# Tuning a nanobody against an RxLR effector, one substitution at a time

A phenylalanine on a helix near the start of the target offers a binder a broad aromatic ring to pack against, in a site otherwise made of aliphatic, polar and charged residues. The target is an RxLR effector protein from Phytophthora parasitica, and the binder is a nanobody of 121 residues. Every structure here, and every verdict on binding, is computed rather than measured.

Target sequence: MARADAFNKKAELLAKHQTWIAKGMSVDDAFNAYKLQNKGRAIFGSDDVVDWAKFVKIEAGKENVGVKVLESLQKQYSDVVLARMIQSATTSSNPRVSKLATKVQTAQFTKWKNNLVGLKDVKKNLKAQVDAEAWSTVNRDLVKAYEIFRAS

Starting nanobody: QVQLQESGGGLVQAGGSLRLSCAASGRIAEIKVTGWYRQAPGKERELVATIVSWGDTLYADSVRGRFTIARDNAKNTVYLQMNSLNPEDTAVYYCNALAREEGSSLYSNYWGQGTQVTVSS

Predicted starting complex, target first:
């Protein structure tokens, strides 16, 4: 992609987000404006989720992106379904997606740790999903990631 | 009522430098984004540079390496240092800020009146 096209995209996105903020749009309003409620499990496969996260960064501040994105997504997905989707996205070939997914995962693991959610609880909830076998590799990696997070 | 006032424009020889200032006045609670646009005769207004509240910058390719945007949070002032100016930089330069007044939950886009920069060959 040419450098001029990348600049034009960034400038257009900034102008759109400034307009939306000036209209009083919330993080959830921007989620809906990007049509992310229609993406289902493919949400992290779209550039729109990254663009939405850039809105969140301006609206809520750089430090709050992970927490605010997590809060909005938790209105759409159960906690454990979301957790494995996030884990899968941490290894995305798109570095903007994997970076976002890592921020959101840190926020979710922090909530789990603060609420005394243990490894046994996470394993049990993942195993209870009807499609657990299809997600077995992601689920194993997710449990490992949480184990590492808790030890730190 | 937030107001933006540009200063520092003028006439300069090619290869010269200018520093534009944009001072924001009023009861400002927060500025999320501030930056500079320019409009040359017969052309549409174009983005030159922006800086967001956490310090990240964005520059048009035509000015990268020559122009620097910087913010003085204590003075609510943004600067555009313009070096190695050429006649193609001739334009009216406008300051823009996305900001919220004290006591308000709403942000607004504010614009200055513009300052003329003229670069002679």
């Amino acid at each position: 992609m040419a450098r001029a096209d990348a600049f034009n995209k960034k400038a257009e996105l900034l102008a759109k987000h400034q307009t939306w903020i000036a209209k009083g749009m919330s993080v959830d309003d921007a989620f809906n404006a990007y049509k992310l409620q229609n993406k289902g499990r493919a949400i992290f496969g779209s550039d729109d989720v990254v663009d939405w996260a850039k809105f969140v960064k301006i609206e809520a501040g750089k430090e709050n992106v992970g927490v605010k994105v997590l809060e909005s997504l938790q209105k759409q997905y159960s906690d454990v379904v979301l957790a494995r989707m996030i884990q899968s996205a941490t290894t995305s070939s798109n570095p903007r997606v994997s970076k976002l997914a890592t921020k959101v995962q840190t926020a979710q693991f922090t909530k789990w740790k603060n609420n005394l959610v243990g490894l046994k609880d996470v394993k049990k909830n993942l195993k209870a999903q009807v499609d657990a076998e299809a997600w077995s590799t992601v689920n194993r990696d997710l449990v490992k990631a949480y184990e590492i997070f808790r030890a730190s | 009522q937030v107001q933006l006032q540009e200063s520092g424009g003028g006439l300069v020889q090619a290869g010269g430098s200018l520093r534009l200032s944009c001072a924001a006045s009023g009861r400002i609670a927060e500025i999320k984004v501030t930056g500079w646009y320019r409009q040359a005769p017969g052309k549409e207004r174009e983005l030159v540079a922006t800086i967001v509240s956490w310090g990240d910058t964005l520059y048009a390719d035509s000015v990268r390496g020559r122009f620097t945007i910087a913010r003085d949070n204590a003075k609510n002032t943004v600067y555009l240092q313009m070096n190695s100016l050429n006649p193609e930089d001739t334009a009216v330069y406008y300051c823009n800020a996305l900001a919220r007044e004290e006591g308000s939950s709403l942000y607004s886009n504010y614009w200055g009146q513009g300052t003329q920069v003229t670069v002679s060959s």

Residues are numbered sequentially along each chain, not by an antibody convention. In the starting model, the nanobody's Leu47, Leu58 and Ala60 gather around that ring, target Phe7. Its three binding loops meet other parts of the site: CDR1 and CDR2 reach target Leu14 and the region around Ile58, while CDR3 lies against target Gln18 and Ile21. Each mutant is made from the running best, initially this design, and compared with it.

## L98I

What L98I does to predicted binding is weaken it sharply. Leu98, in CDR3, rests against target Gln18 and Ile21, and with isoleucine there the nanobody cannot be placed reliably on the target. The two side chains are equal in size and both hydrophobic, so the likely issue is shape: isoleucine branches closer to the backbone. The starting design stays.

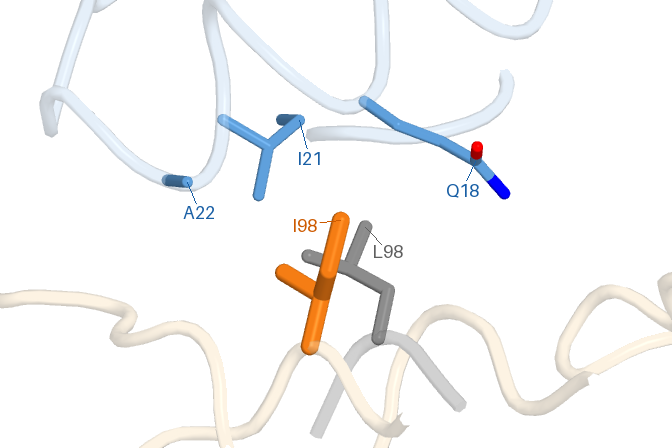
L98I, with the old side chain in gray, the new one in orange, and target Gln18, Ile21 and Ala22 in blue. Each close-up shows one of several predicted models, with close polar atoms joined by dashes; the text counts only contacts that most of the models share.

## K32L

With K32L, predicted affinity for the target is much worse. Lys32, in CDR1, lies along target Ile58 and Glu59 and hydrogen-bonds to their backbone. Leucine offers hydrocarbon surface but no hydrogen-bond donor in its side chain, which may be why the mutant yields no dependable complex. Lys32 is kept.

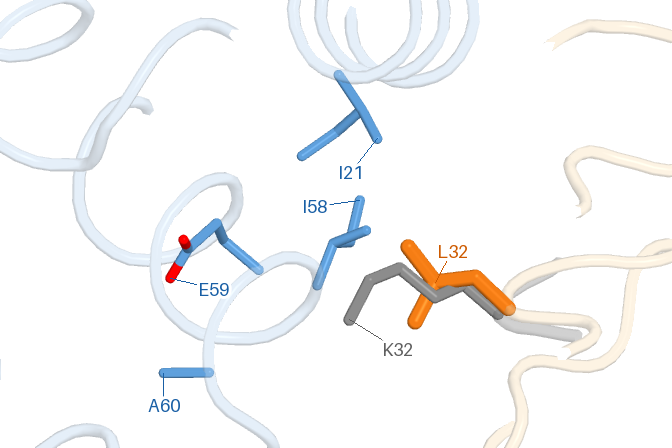
K32L beside target Ile21, Ile58, Glu59 and Ala60.

## N109L

N109L likely makes a better binder than the running best. Asn109, in CDR3, hydrogen-bonds to target Gln18, whereas leucine only grazes Gln18 and Ala22. The bond from binder Asn96 to Gln18 disappears too. These contacts do not explain the gain, although a nonpolar group may sit more comfortably near the target's alanine. N109L is carried forward.

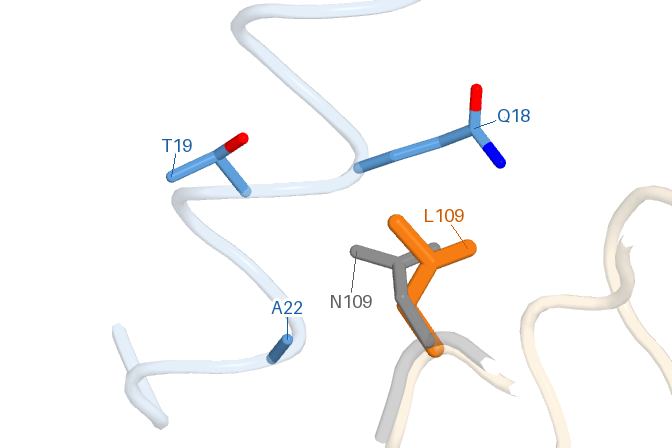
N109L beside target Gln18, Thr19 and Ala22.

## L98Y

L98Y greatly weakens binding in the model. Leucine's fit against target Gln18 and Ile21 gives way to a complex too uncertain to interpret. A long, rigid phenol ring plausibly needs more room than this face of the helix allows. The nanobody keeps Leu98.

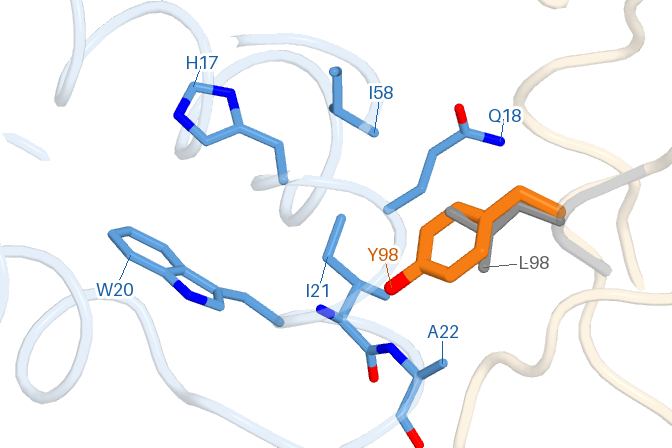
L98Y laid onto the earlier design's pose, among target residues including Gln18, Trp20, Ile21 and Ile58.

## Y107S

According to the prediction, Y107S makes the nanobody better at holding the target. Tyr107, in CDR3, leans on target Ile21, while the much smaller serine just brushes Ile21 and Ala22. Binder Lys32 also loses its hydrogen bond to the backbone of target Ile58 and its packing against Glu59. The contacts alone would suggest a loss, but removing the ring may let the loop settle more easily. Y107S joins N109L in the running best.

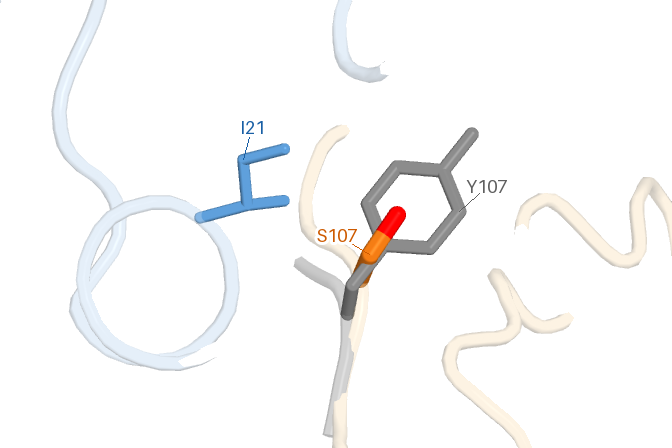
Y107S beside target Ile21.

## W54Y

The computed effect of W54Y is to weaken binding. Trp54, in CDR2, spreads across target Lys57, Ile58 and Lys62. Tyrosine still meets the lysines but no longer Ile58, and elsewhere a hydrogen bond that binder Asp61 makes to the backbone of target Ala4 is lost. The larger indole probably suits this spot because it can cover the isoleucine as well as the lysines' hydrocarbon stems. Trp54 stays.

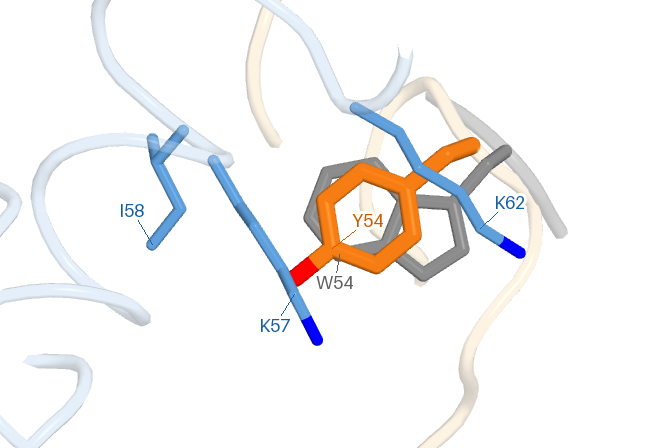
W54Y beside target Lys57, Ile58 and Lys62.

## V33E

For V33E, modelled affinity falls steeply. Valine at this CDR1 position sits against target Leu14 and Gln18, while the glutamate mutant finds no convincing way to dock. A likely reason is the cost of stripping water from a charged group to place it beside a leucine. The substitution is dropped.

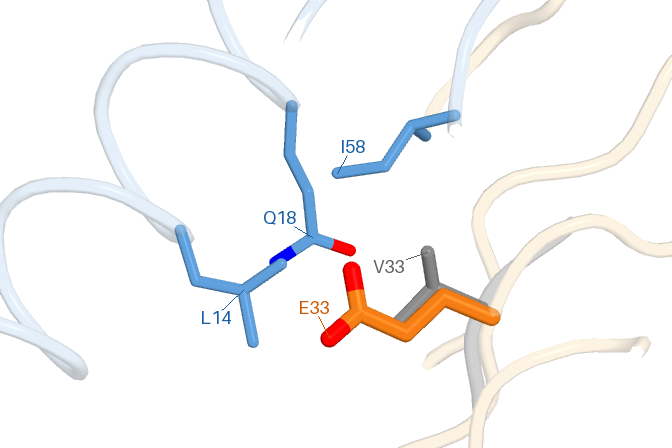
V33E laid onto the earlier design's pose, with target Leu14, Gln18 and Ile58.

## V52F

With V52F, the nanobody is expected to bind better than the running best. Val52, in CDR2, makes no consistent contact with the target, but phenylalanine reaches both Leu14 and Ile58. Binder Val33 meanwhile gives up its packing against target Leu14 and Gln18. The ring appears to bridge two hydrophobic side chains well enough to outweigh that loss. V52F is carried forward with Y107S and N109L.

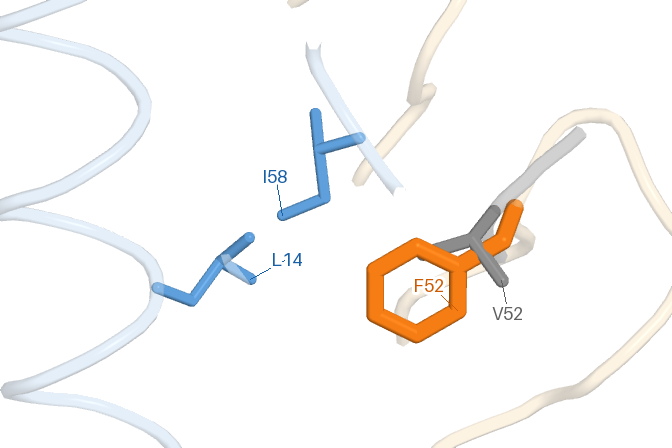
V52F beside target Leu14 and Ile58.

## S107N

S107N has no clear effect on predicted binding. Asparagine settles against target Ile21, which serine only skims, and binder Lys32 regains its packing against target Glu59. Closer contact does not automatically improve a design, and the running best retains Ser107.

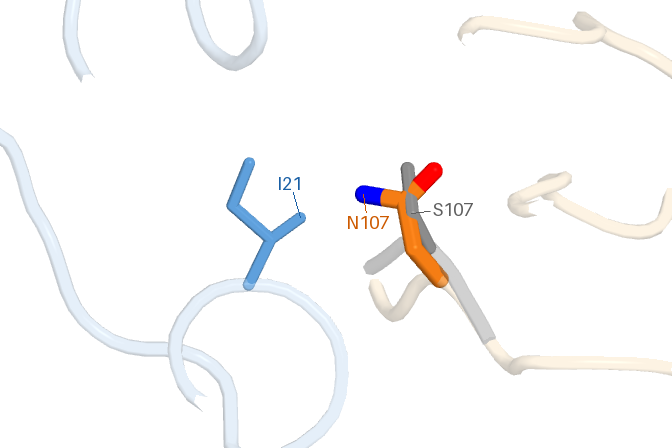
S107N beside target Ile21.

## Y59L

By the prediction, Y59L leaves the nanobody no better or worse at holding the target. Tyrosine and leucine at this CDR2 position both make only glancing contact with target Phe7, so there seems to be little at stake in the exchange. Tyr59 remains.

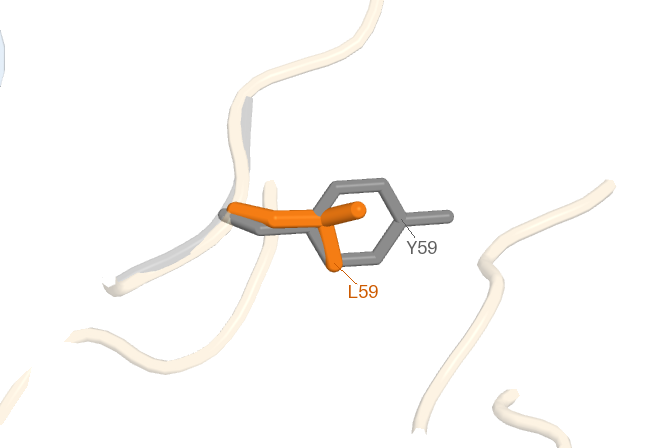
Y59L, with no target residue close enough to be drawn.

## S107A

What S107A does to modelled binding is leave it about as it is. Alanine, like serine, lightly touches target Ile21 and Ala22. The two differ only by a hydroxyl, so serine's advantage over tyrosine probably comes from its small size rather than its polarity. The running best is unchanged.

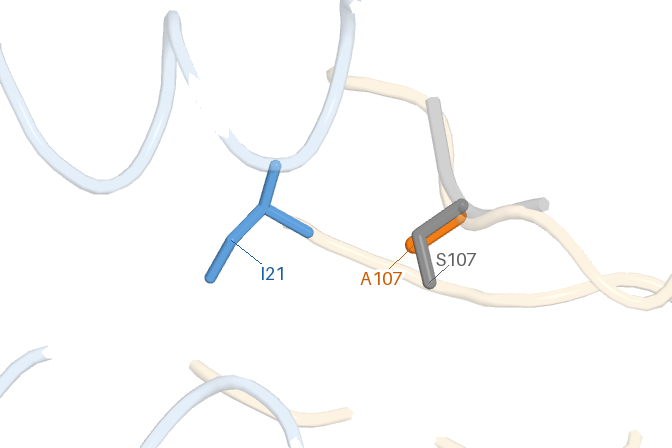
S107A beside target Ile21.

## N96L

With N96L, computed affinity is maintained. Asn96, in CDR3, makes only faint contact with target Gln18 in the running best, and leucine does the same. Binder Leu109 nestles more closely against target Gln18 and Ala22, without a net benefit. The amide at position 96 appears dispensable here, but the substitution is not adopted.

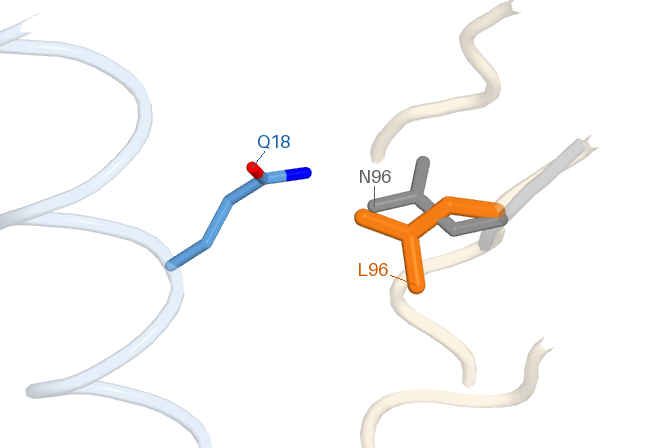
N96L beside target Gln18.

## Y59A

Y59A likely gives a binder on par with the running best. Alanine stays at the fringe of target Phe7, as tyrosine does, although neighbouring binder Leu58 stops packing against that ring. Together with Y59L, this suggests that the side chain at position 59 contributes little to the interface. Tyr59 is again retained.

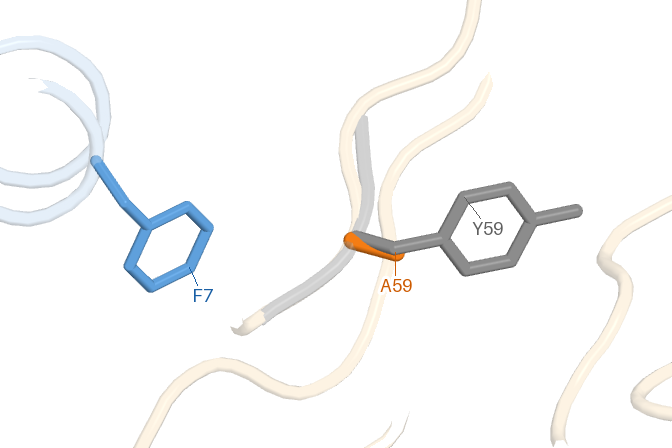
Y59A beside target Phe7.

## L98R

L98R severely weakens predicted binding. Where leucine fits against target Gln18 and Ile21, arginine leaves the model without a trustworthy bound arrangement. Its length and charge may both be unwelcome, but uncharged isoleucine and tyrosine also fare badly, so a need for leucine's particular shape is the simplest reading. Leu98 stays.

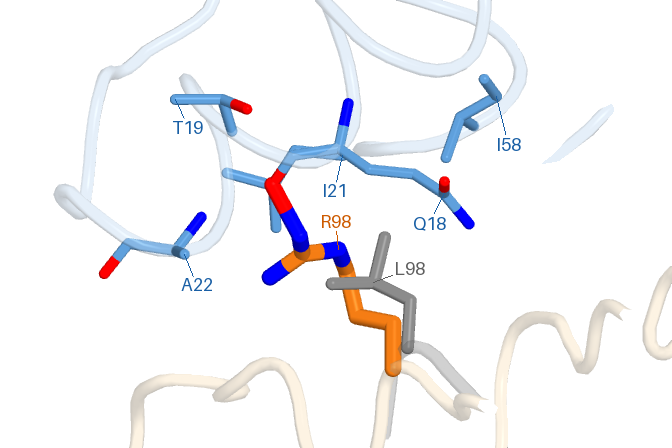
L98R among target residues including Gln18, Ile21, Ala22 and Ile58.

## S107V

According to the model, S107V makes the nanobody worse at holding the target. In place of serine's light touch, valine presses against target Ile21 and Glu59, and its backbone hydrogen-bonds to Glu59. Binder Val33 now meets target Ile58, and binder Tyr37 and Asn96 hydrogen-bond to target Gln18.

However, binder Phe52 loses its packing against target Leu14 and Ile58. Valine, which branches right next to the backbone, may shift the nanobody so that it trades a valuable hydrophobic bridge for less useful contacts. Ser107 is kept.

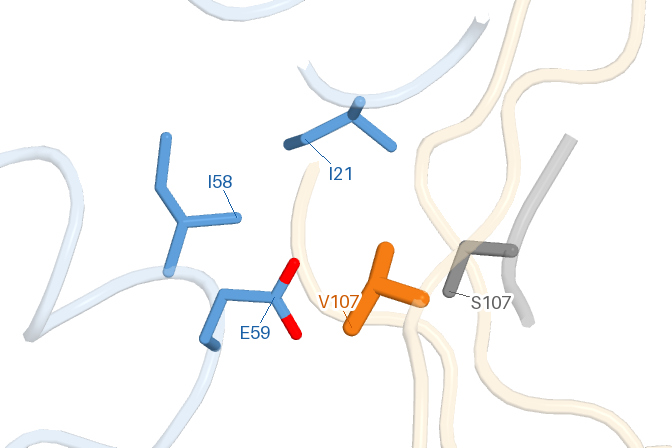
S107V beside target Ile21, Ile58 and Glu59.

## S108A

The expected effect of S108A is to leave binding much as it is. Serine and alanine at this CDR3 position both just reach target Ala22, and the hydroxyl has no evident role at the interface. The running best does not change.

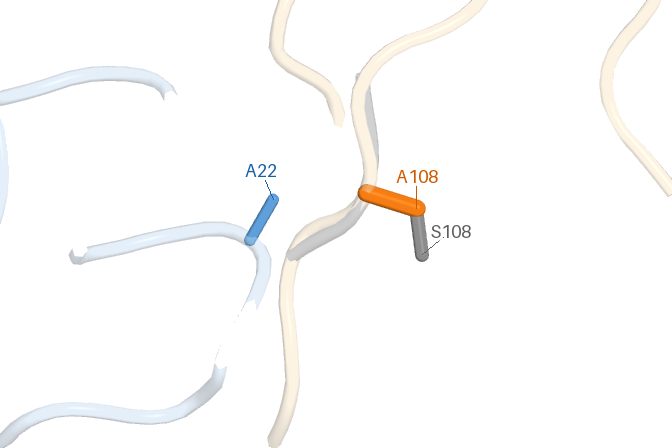
S108A beside target Ala22.

## S108L

For S108L, predicted affinity holds steady. Despite its greater size, leucine makes the same marginal contact with target Ala22 as serine. Added hydrophobic surface generally helps only when it is buried, and here it seems to find little to cover. Ser108 remains.

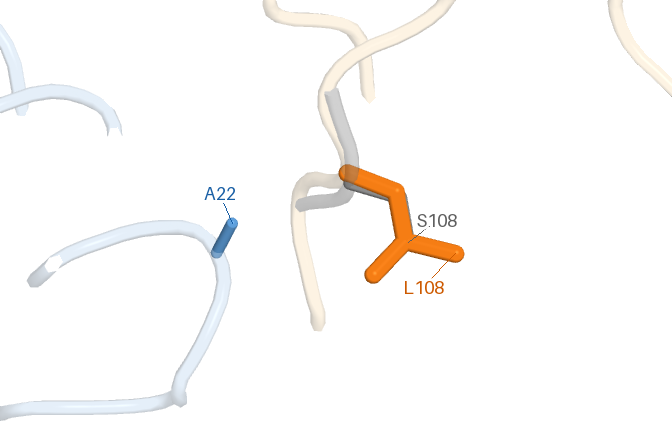
S108L beside target Ala22.

## K32V

K32V likely makes a far poorer binder than the running best. Lys32 lies against target Ile58 and hydrogen-bonds to the backbone of Glu59, whereas valine scarcely reaches Ile58 and makes no such bond. Since leucine also does badly here, the position appears to need lysine's reach and its amino tip. The substitution is dropped.

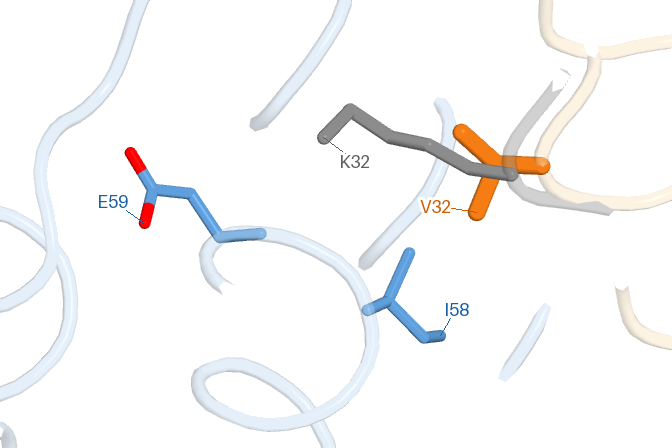
K32V beside target Ile58 and Glu59.

## V52F, Y107S and N109L together

The best design overall carries V52F, Y107S and N109L. It is predicted to bind far better than the starting nanobody, and its interface is modelled with confidence.

Final nanobody: QVQLQESGGGLVQAGGSLRLSCAASGRIAEIKVTGWYRQAPGKERELVATIFSWGDTLYADSVRGRFTIARDNAKNTVYLQMNSLNPEDTAVYYCNALAREEGSSLSSLYWGQGTQVTVSS

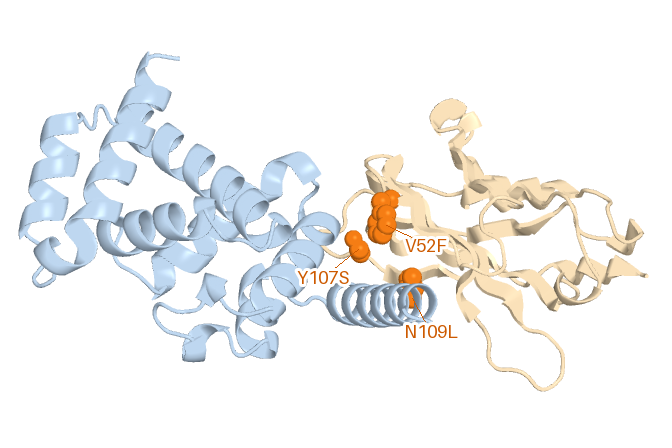
The whole final complex, with the target in pale blue, the nanobody in pale orange, and the side chains introduced by V52F, Y107S and N109L as orange spheres.

## What this target wants from a binder

The predictions favor well-shaped hydrophobic cover for target Leu14, Ile21 and Ile58. On the nanobody, that means phenylalanine at position 52 to span Leu14 and Ile58, tryptophan at 54 to cover Ile58 and the nearby lysines, and leucine at 98 against Gln18 and Ile21. They also favor lysine at 32, which combines packing against target Ile58 with a hydrogen bond to the backbone of Glu59.

The modelled interface further includes binder Leu47, Leu58 and Ala60 around target Phe7, binder Thr50 on target Leu14, and binder Asp61 at target Arg3 and Ala4. Binder Arg64 sits near the like charge of target Arg3. None of these positions is varied, so their preferences remain open.

At the edge of the site, the predictions favor serine, alanine or asparagine at binder position 107, and leucine over asparagine at 109. Positions 59, 96 and 108 accept the substitutions tried without clear gain or loss.

The changes they disfavor are replacing binder Leu98, even with its isomer, exchanging Lys32 for an aliphatic residue, shrinking Trp54 to tyrosine, putting glutamate at 33, and placing tyrosine or valine at 107. Throughout, predicted binding seems to depend more on the fit of a few central side chains than on extra contacts around the rim.